The target is a winged helix-turn-helix transcriptional regulator from Nitrososphaerota.

Target sequence: MESPWKAMSDDSRRQILILLKEKDMTPTEISKHFQFTMPAISTHLRILKNSDLVVQNKIGKNRIYSLNREKALEMMNFFAGIWDYNLKSLKEFLENQKGGKK

Starting binder sequence: SNDKEIAKEPIGQIVFLAQAFDKDPDGKIFSKEEKKEILTPMVFVLQLKLPSSYDSIIKEILEFIKKEEYEKVAEGLQKILDQ

Co-folded model of the target and the binder:
Amino acid sequence: MESPWKAMSDDSRRQILILLKEKDMTPTEISKHFQFTMPAISTHLRILKNSDLVVQNKIGKNRIYSLNREKALEMMNFFAGIWDYNLKSLKEFLENQKGGKK
Amino acid sequence: SNDKEIAKEPIGQIVFLAQAFDKDPDGKIFSKEEKKEILTPMVFVLQLKLPSSYDSIIKEILEFIKKEEYEKVAEGLQKILDQ
Repeated sequence: MESPWKAMSDDSRRQILILLKEKDMTPTEISKHFQFTMPAISTHLRILKNSDLVVQNKIGKNRIYSLNREKALEMMNFFAGIWDYNLKSLKEFLENQKGGKK
Repeated sequence: SNDKEIAKEPIGQIVFLAQAFDKDPDGKIFSKEEKKEILTPMVFVLQLKLPSSYDSIIKEILEFIKKEEYEKVAEGLQKILDQ
């Protein structure tokens, strides 16, 4: 599973999430808001899906993406659970998110 | 406004954090980059959860993070709580 924190680190992926907040969309509908290639859109959507921030539904031949609203709630609660008003714990979390080194 | 009620505790925690960042201008605990890396996704998640009527104030708060104006980040979030 991809980290939702890392999935939201990209400006374009954040913009995709805002679009899906308003309306479920196909990749073609999403692509109209960007100057990307379709492979680039598909890559972003795969990252968002693998982080559980979006849900893919197959309706006929179309793949429709929607915002996973339960995941957004989980992420808000996640911050409270990590740091509990403890800045050291938050510092350690941030360092782990940066790290390719474990 | 069920979404706002659910968001009240997380918003309060972000206000506290922004105030703590404002009191550490030399970056003794967190670097300037770390402060932005922490606050940006926390505030962005609020944009995903809150009604779109809050989009304008949240975008403004995100700009305050970019400008390292953390007192204004806390003030903007407090306005959301006070509505």

All structures and outcomes described here are computed, and none has been measured experimentally.

## Variant 1

The binder receives p.Thr40Ile and p.Val45Pro, both in helix 2. Thr40 has no steady target contact, while Val45 lies against target Met8, Met75 and Met76. The variant ranks far higher than the starting design and becomes the incumbent. Pro45 keeps those methionine contacts, Ile40 reaches target Arg14, and binder Lys66 gains a salt bridge to target Asp11, though near the like-charged Arg14. Added nonpolar packing or a proline-shaped helix may improve the fit, but neither mutation is tested alone.

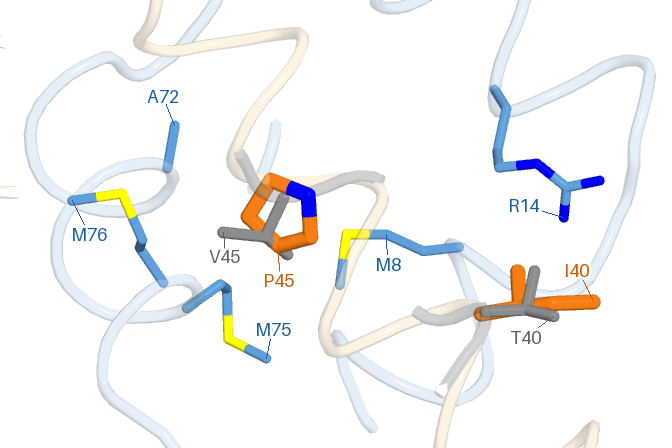
Mutations p.Val45Pro and p.Thr40Ile, with old side chains gray, new ones orange, and target Met8, Arg14, Met75 and Met76 blue. In every panel, a dashed line is a polar contact in that particular model; a bond that most other predictions lack is treated as absent in the text.

## Variant 2

Helix 2 takes p.Glu37Gln and p.Phe44Tyr. Glu37 only grazes target Trp5, Leu94 and Lys98, whereas Phe44 nestles among target Met8, Arg14, Leu17 and Ile18. Computed binding goes down sharply, and no reliable binding arrangement emerges. The tyrosine hydroxyl may be hard to accommodate in this largely nonpolar site.

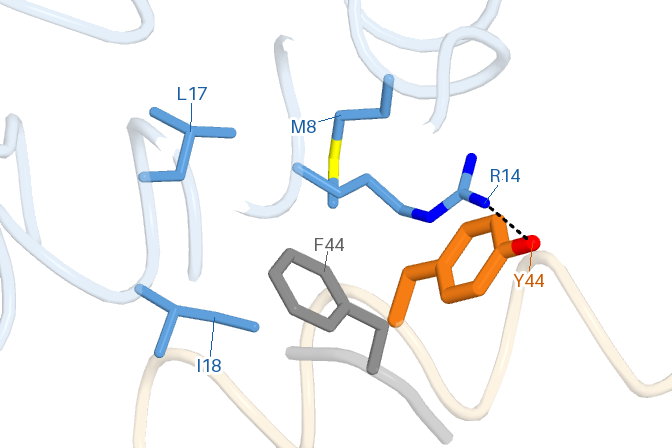
Mutation p.Phe44Tyr beside target Met8, Arg14, Leu17 and Ile18.

## Variant 3

Here p.Gln13Arg accompanies p.Phe44Met. Gln13, in helix 1, touches target Ala80 and Tyr85 and hydrogen-bonds to Trp83; Phe44 occupies the site around target Leu17. The pair ranks far worse than the incumbent, with the binder's placement uncertain. A bulky charge at position 13, loss of the ring at 44, or both could be responsible.

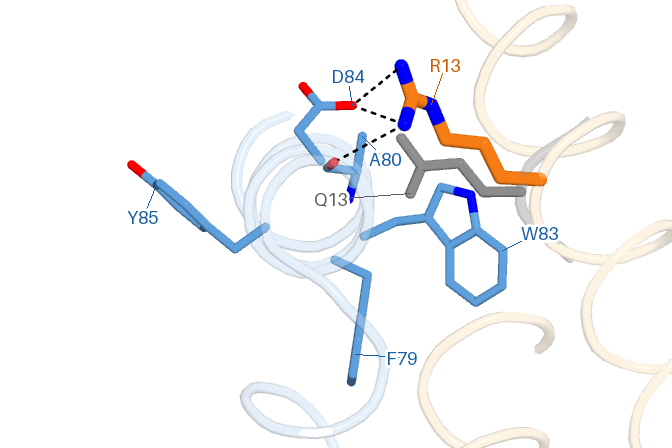
Mutation p.Gln13Arg with target Phe79, Ala80, Trp83, Asp84 and Tyr85.

## Variant 4

The mutations are p.Phe30Arg and p.Gln47Lys. Loop residue Phe30 rests on target Leu87, Leu90, Lys91 and Leu94; Gln47, in helix 2, contacts target Ile18 and makes a backbone hydrogen bond to Lys21. This variant ranks much lower and cannot be docked with confidence. Both mutations put positive charge near target lysines, and the first probably also sacrifices hydrophobic packing.

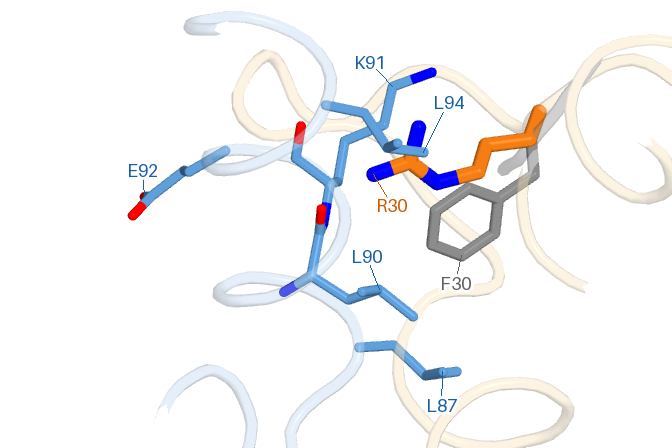
Mutation p.Phe30Arg, overlaid on the earlier design's pose, with target Leu87, Leu90, Lys91 and Leu94.

## Variant 5

This variant combines p.Gln13Leu with the reversion p.Pro45Val. Gln13 contacts target Ala80, Trp83 and Tyr85, and Pro45 meets target Met8, Met75 and Met76. Computed binding goes down steeply. Both new residues touch target Phe79 and Val45 retains the methionines, but Leu13 loses Ala80 and the Trp83 hydrogen bond. Binder Leu17 and Leu48 also lose target Trp83 and Ala72, respectively, suggesting a shift in seating that either mutation could cause.

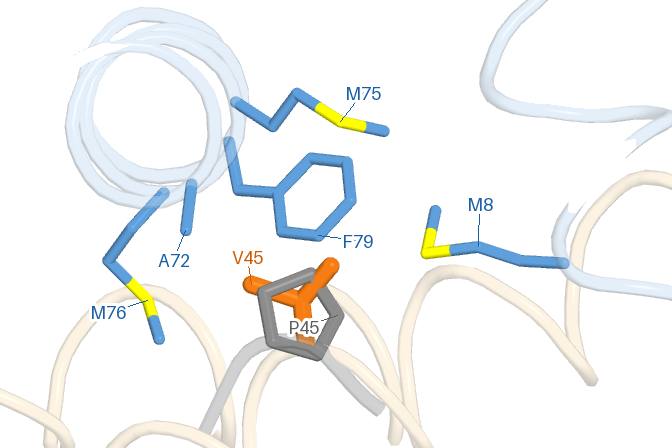
Mutation p.Pro45Val among target Met8, Ala72, Met75, Met76 and Phe79.

## Variant 6

Mutations p.Lys36Ile in helix 2 and p.Ile57Ser in helix 3 replace residues with no steady target contact. The variant ranks higher, and both are carried forward in the new incumbent. Neither new side chain engages the target, and binder Asp55 now lies near the like-charged target Glu22. The contacts do not explain the gain.

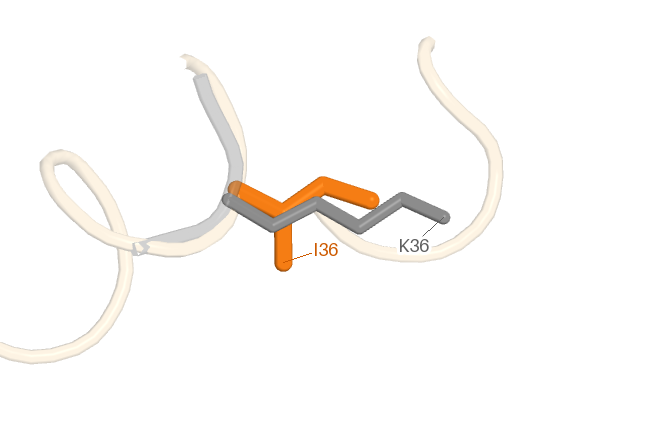
Mutation p.Lys36Ile, with no target residue near enough to draw.

## Variant 7

Next come p.Ile38Leu and p.Tyr54Phe. Ile38, in helix 2, sits against target Phe79, Leu90 and Leu94, while Tyr54, in helix 3, has no lasting target contact. The result ranks worse. Leu38 keeps the same partners and Phe54 gains none, but binder Gln13 loses target Ala80 and its Trp83 hydrogen bond, and binder Glu34 loses target Leu94. Other contacts form, leaving the cause unclear.

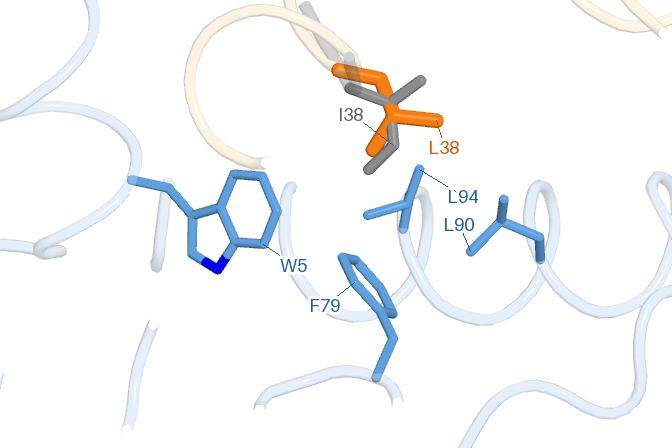
Mutation p.Ile38Leu with target Trp5, Phe79, Leu90 and Leu94.

## Variant 8

The binder takes p.Ile6Val and p.Phe44Ile. Ile6, in helix 1, brushes target Leu73 and Met76; Phe44 contacts target Met8, Arg14, Leu17 and Ile18. Computed binding goes far down, and the complex has no dependable geometry. Since Ile6 is peripheral, the likelier cause is a short, branched isoleucine failing to fill the space of the ring.

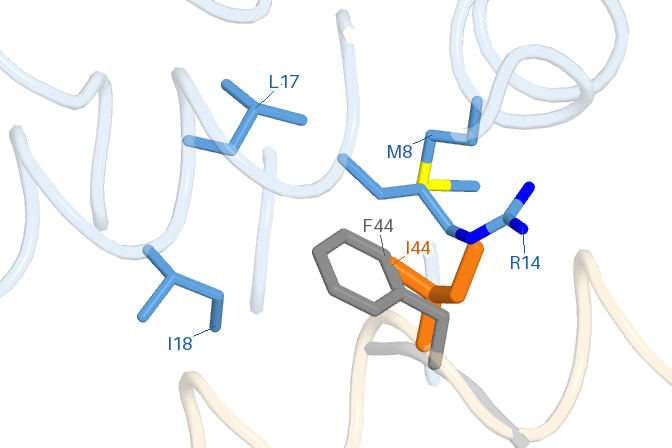
Mutation p.Phe44Ile, superposed on the earlier design's pose, with target Met8, Arg14, Leu17 and Ile18.

## Variant 9

Mutation p.Ile38Leu returns with p.Lys49Gln, also in helix 2. Ile38 touches target Phe79, Leu90 and Leu94, and Lys49 touches target Met76. The rank is essentially unchanged, so the incumbent stays. Leu38 loses Leu90, while Gln49 keeps Met76 and adds target Leu73. Binder Gln13 trades its hydrogen bond to target Trp83 for one to the Phe79 backbone. Small gains and losses may cancel.

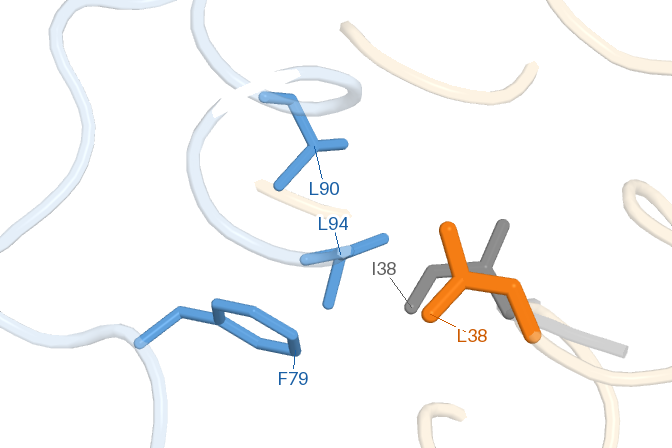
Mutation p.Ile38Leu against target Phe79, Leu90 and Leu94.

## Variant 10

Two prolines change through p.Pro10Leu and p.Pro41Gly. Pro10, in helix 1, meets target Met76, and Pro41, in helix 2, lies on target Trp5. The variant ranks far lower. Leu10 retains Met76, but Gly41 only skims target Trp5, Met8 and Met75. Glycine offers no ring to lay against tryptophan, a plausible cost, although either mutation could also alter helix geometry.

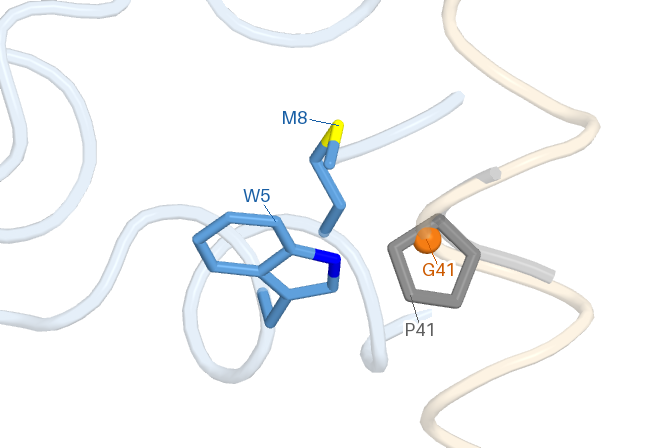
Mutation p.Pro41Gly near target Trp5 and Met8.

## Variant 11

Here p.Gln13Leu is paired with p.Ile40Gly. Gln13 contacts target Ala80, Trp83 and Tyr85, and Ile40 leans on target Arg14. Computed binding goes down greatly, with no trustworthy placement. Glycine removes a packing side chain and may loosen helix 2. Leu13 also appears in variant 5, so it may contribute too.

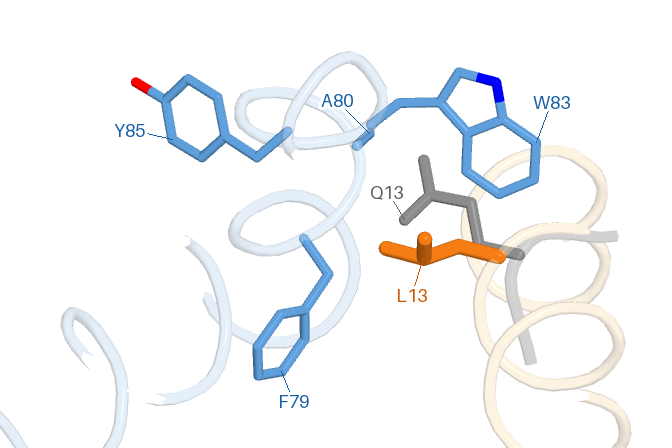
Mutation p.Gln13Leu with target Phe79, Ala80, Trp83 and Tyr85.

## Variant 12

The mutations are p.Ala20Gln in helix 1 and p.Lys49Gln, at residues touching target Leu87 and Met76, respectively. This variant ranks about level with the incumbent and is not retained. Both contacts persist, and Gln49 again adds target Leu73. The methylene groups of glutamine may supply enough packing at both positions.

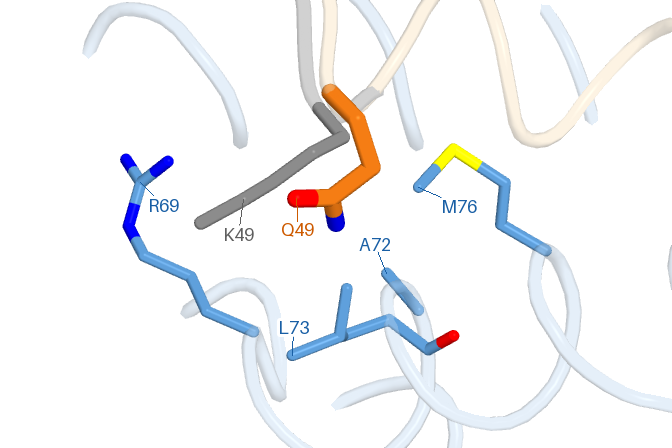
Mutation p.Lys49Gln beside target Arg69, Ala72, Leu73 and Met76.

## Variant 13

Helix 2 receives p.Glu34Asn and p.Glu37Lys. Glu34 forms salt bridges with target Lys91 and Lys98, touches Leu94 and lies near Glu95; Glu37 rests against target Trp5. Computed binding goes down. Asn34 keeps only Leu94, while Lys37 leaves Trp5 and sits near Lys98. Lost attraction and added repulsion at the target's lysines are the likely reasons.

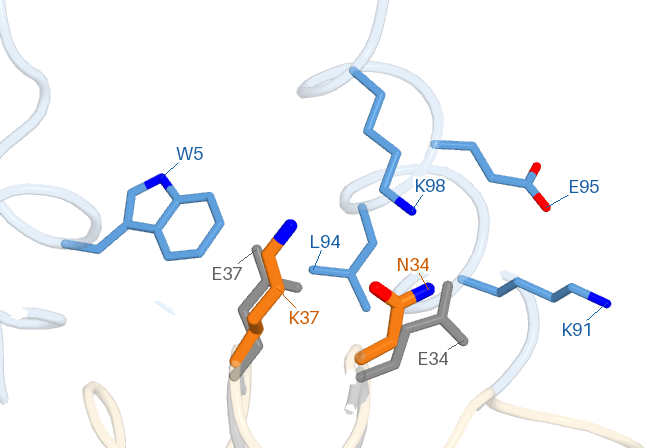
Mutations p.Glu34Asn and p.Glu37Lys with target Trp5, Lys91, Leu94, Glu95 and Lys98.

## Variant 14

This variant joins p.Phe44Ala to p.Lys49Gln. Phe44 sits among target Met8, Arg14, Leu17 and Ile18, and Lys49 meets target Met76. It ranks far worse, and its binding mode is unresolved. Because Gln49 is tolerated in variants 9 and 12, the space left by removing the phenyl ring is the probable cause.

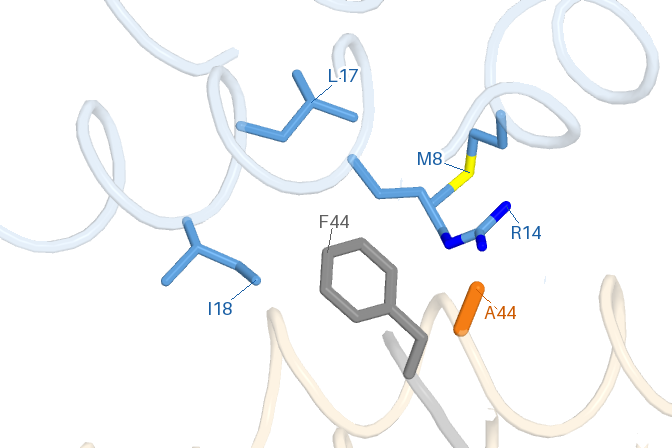
Mutation p.Phe44Ala among target Met8, Arg14, Leu17 and Ile18.

## Variant 15

Now p.Lys49Gln comes with p.Leu62Phe. Lys49 contacts target Met76, whereas Leu62, in helix 3, has no steady target partner. Computed binding stays about the same, and the incumbent stands. Gln49 keeps Met76, and Phe62 remains off the interface. As in variants 9 and 12, binder Gln13 loses its hydrogen bond to target Trp83, suggesting that this bond is dispensable.

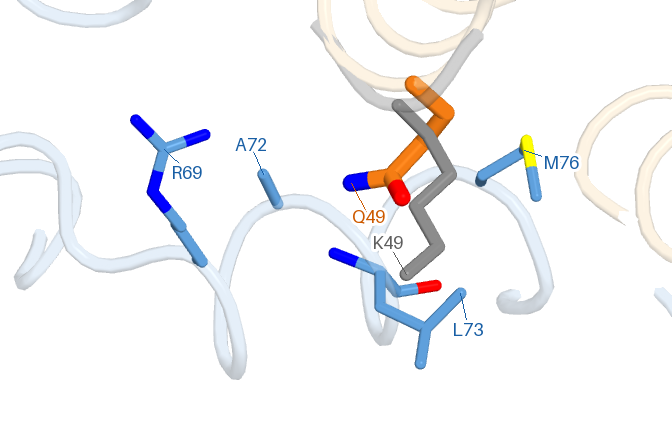
Mutation p.Lys49Gln with target Arg69, Ala72, Leu73 and Met76.

## Variant 16

The binder takes p.Pro10Trp and p.Glu34Asp. Pro10 touches target Met76, and Glu34 bridges target Lys91 and Lys98 while contacting Leu94. The pair ranks much lower. Trp10 reaches target Phe79 as well as Met76, but binder Pro45 loses target Met75 and Met76. Asp34 keeps the Lys98 bridge but loses Lys91 and Leu94. The large indole may displace helix 2, and aspartate may be too short to span the lysines.

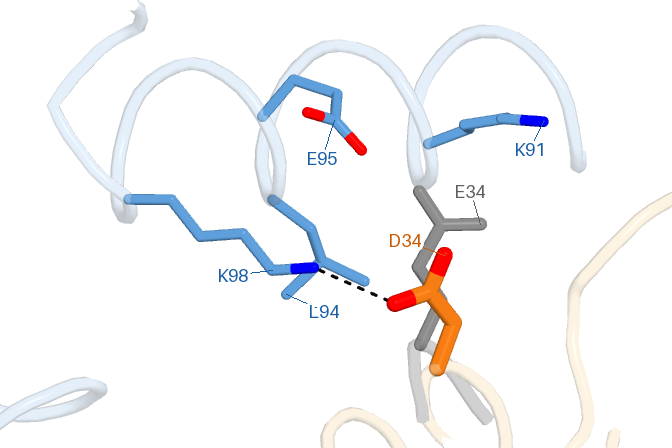
Mutation p.Glu34Asp near target Lys91, Leu94, Glu95 and Lys98.

## Variant 17

Mutations p.Leu17Ala and p.Phe44Gln are made together. Binder Leu17, in helix 1, lies against target Trp83 and Leu90, and Phe44 occupies the site around target Met8 and Ile18. Computed binding goes down markedly, with no well-defined complex. Alanine shortens one hydrophobic side chain and glutamine makes the other polar, probably weakening both patches.

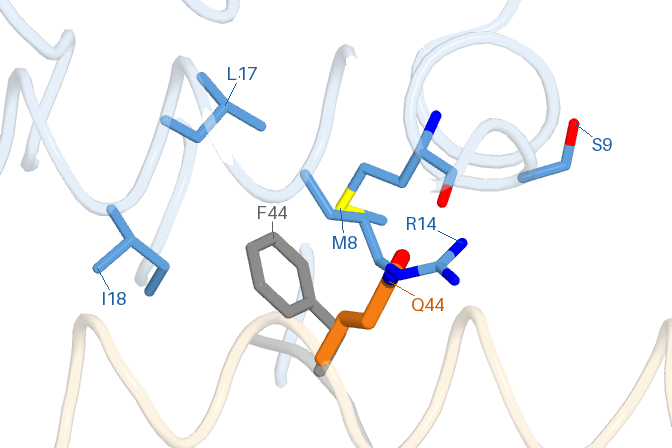
Mutation p.Phe44Gln, laid onto the earlier design's pose, with target Met8, Arg14, Leu17 and Ile18.

## Variant 18

Helix 2 takes p.Phe44Leu and p.Leu48Gln. Phe44 contacts target Met8, Arg14, Leu17 and Ile18; one turn along, Leu48 contacts target Leu17, Leu67 and Ala72. The variant ranks far lower and cannot be reliably positioned. Leucine may not reproduce the broad face of the ring, and a polar amide probably suits the adjoining nonpolar surface poorly.

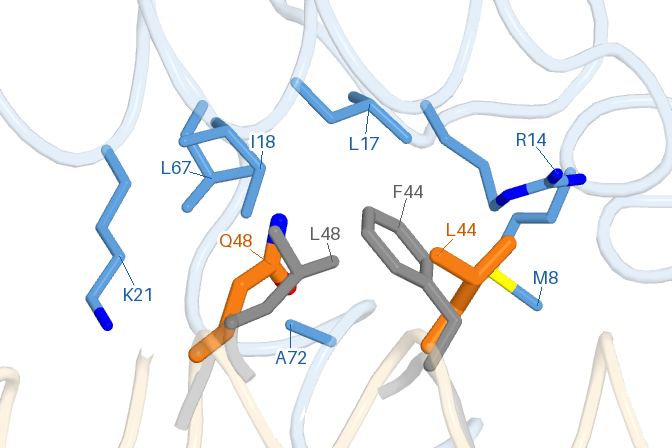
Mutations p.Phe44Leu and p.Leu48Gln, overlaid on the earlier design's pose, with target Met8, Arg14, Leu17, Ile18, Leu67 and Ala72.

## Final design and target preferences

The best design is variant 6, which carries p.Lys36Ile, p.Thr40Ile, p.Val45Pro and p.Ile57Ser and ranks far higher than the start, with a confidently predicted interface.

Final binder sequence: SNDKEIAKEPIGQIVFLAQAFDKDPDGKIFSKEEKIEILIPMVFPLQLKLPSSYDSSIKEILEFIKKEEYEKVAEGLQKILDQ

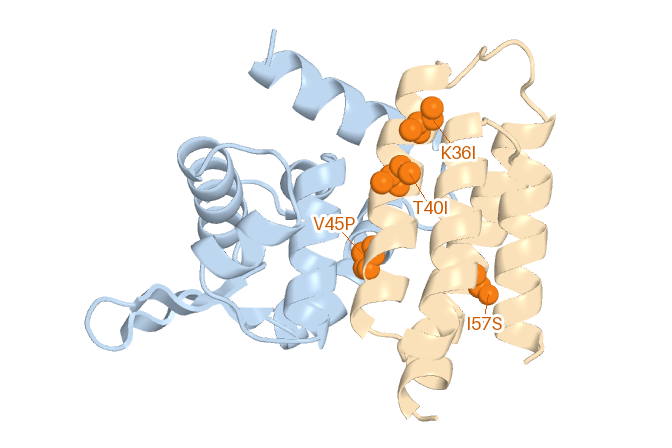
The final complex, with the target pale blue, the binder pale orange and side chains that differ from the start as orange spheres.

The predictions favor a closely fitted hydrophobic face on binder helix 2, although paired mutations make each residue's role an inference. Phe44 has the strongest support: every variant replacing it, whether with tyrosine, methionine, isoleucine, alanine, glutamine or leucine, ranks far lower. Around it, the favored arrangement places Ile40 on target Arg14, Pro41 on target Trp5, Pro45 among the target's methionines and Leu48 against target Leu17 and Leu67.

Along the target's stretch from Met76 to Lys98, the predictions favor a compact binder Pro10, a neutral, polar Gln13, and hydrophobic Leu17, Phe30 and Ile38. Binder Glu34 supplies an acid long enough to reach both target Lys91 and Lys98, while binder positions 20 and 49 accept glutamine without evident benefit. The modelled results argue against glycine at binder positions 40 and 41, bulk at position 10, positive charge facing the target's lysines, and small or polar replacements for the large hydrophobic side chains at the interface.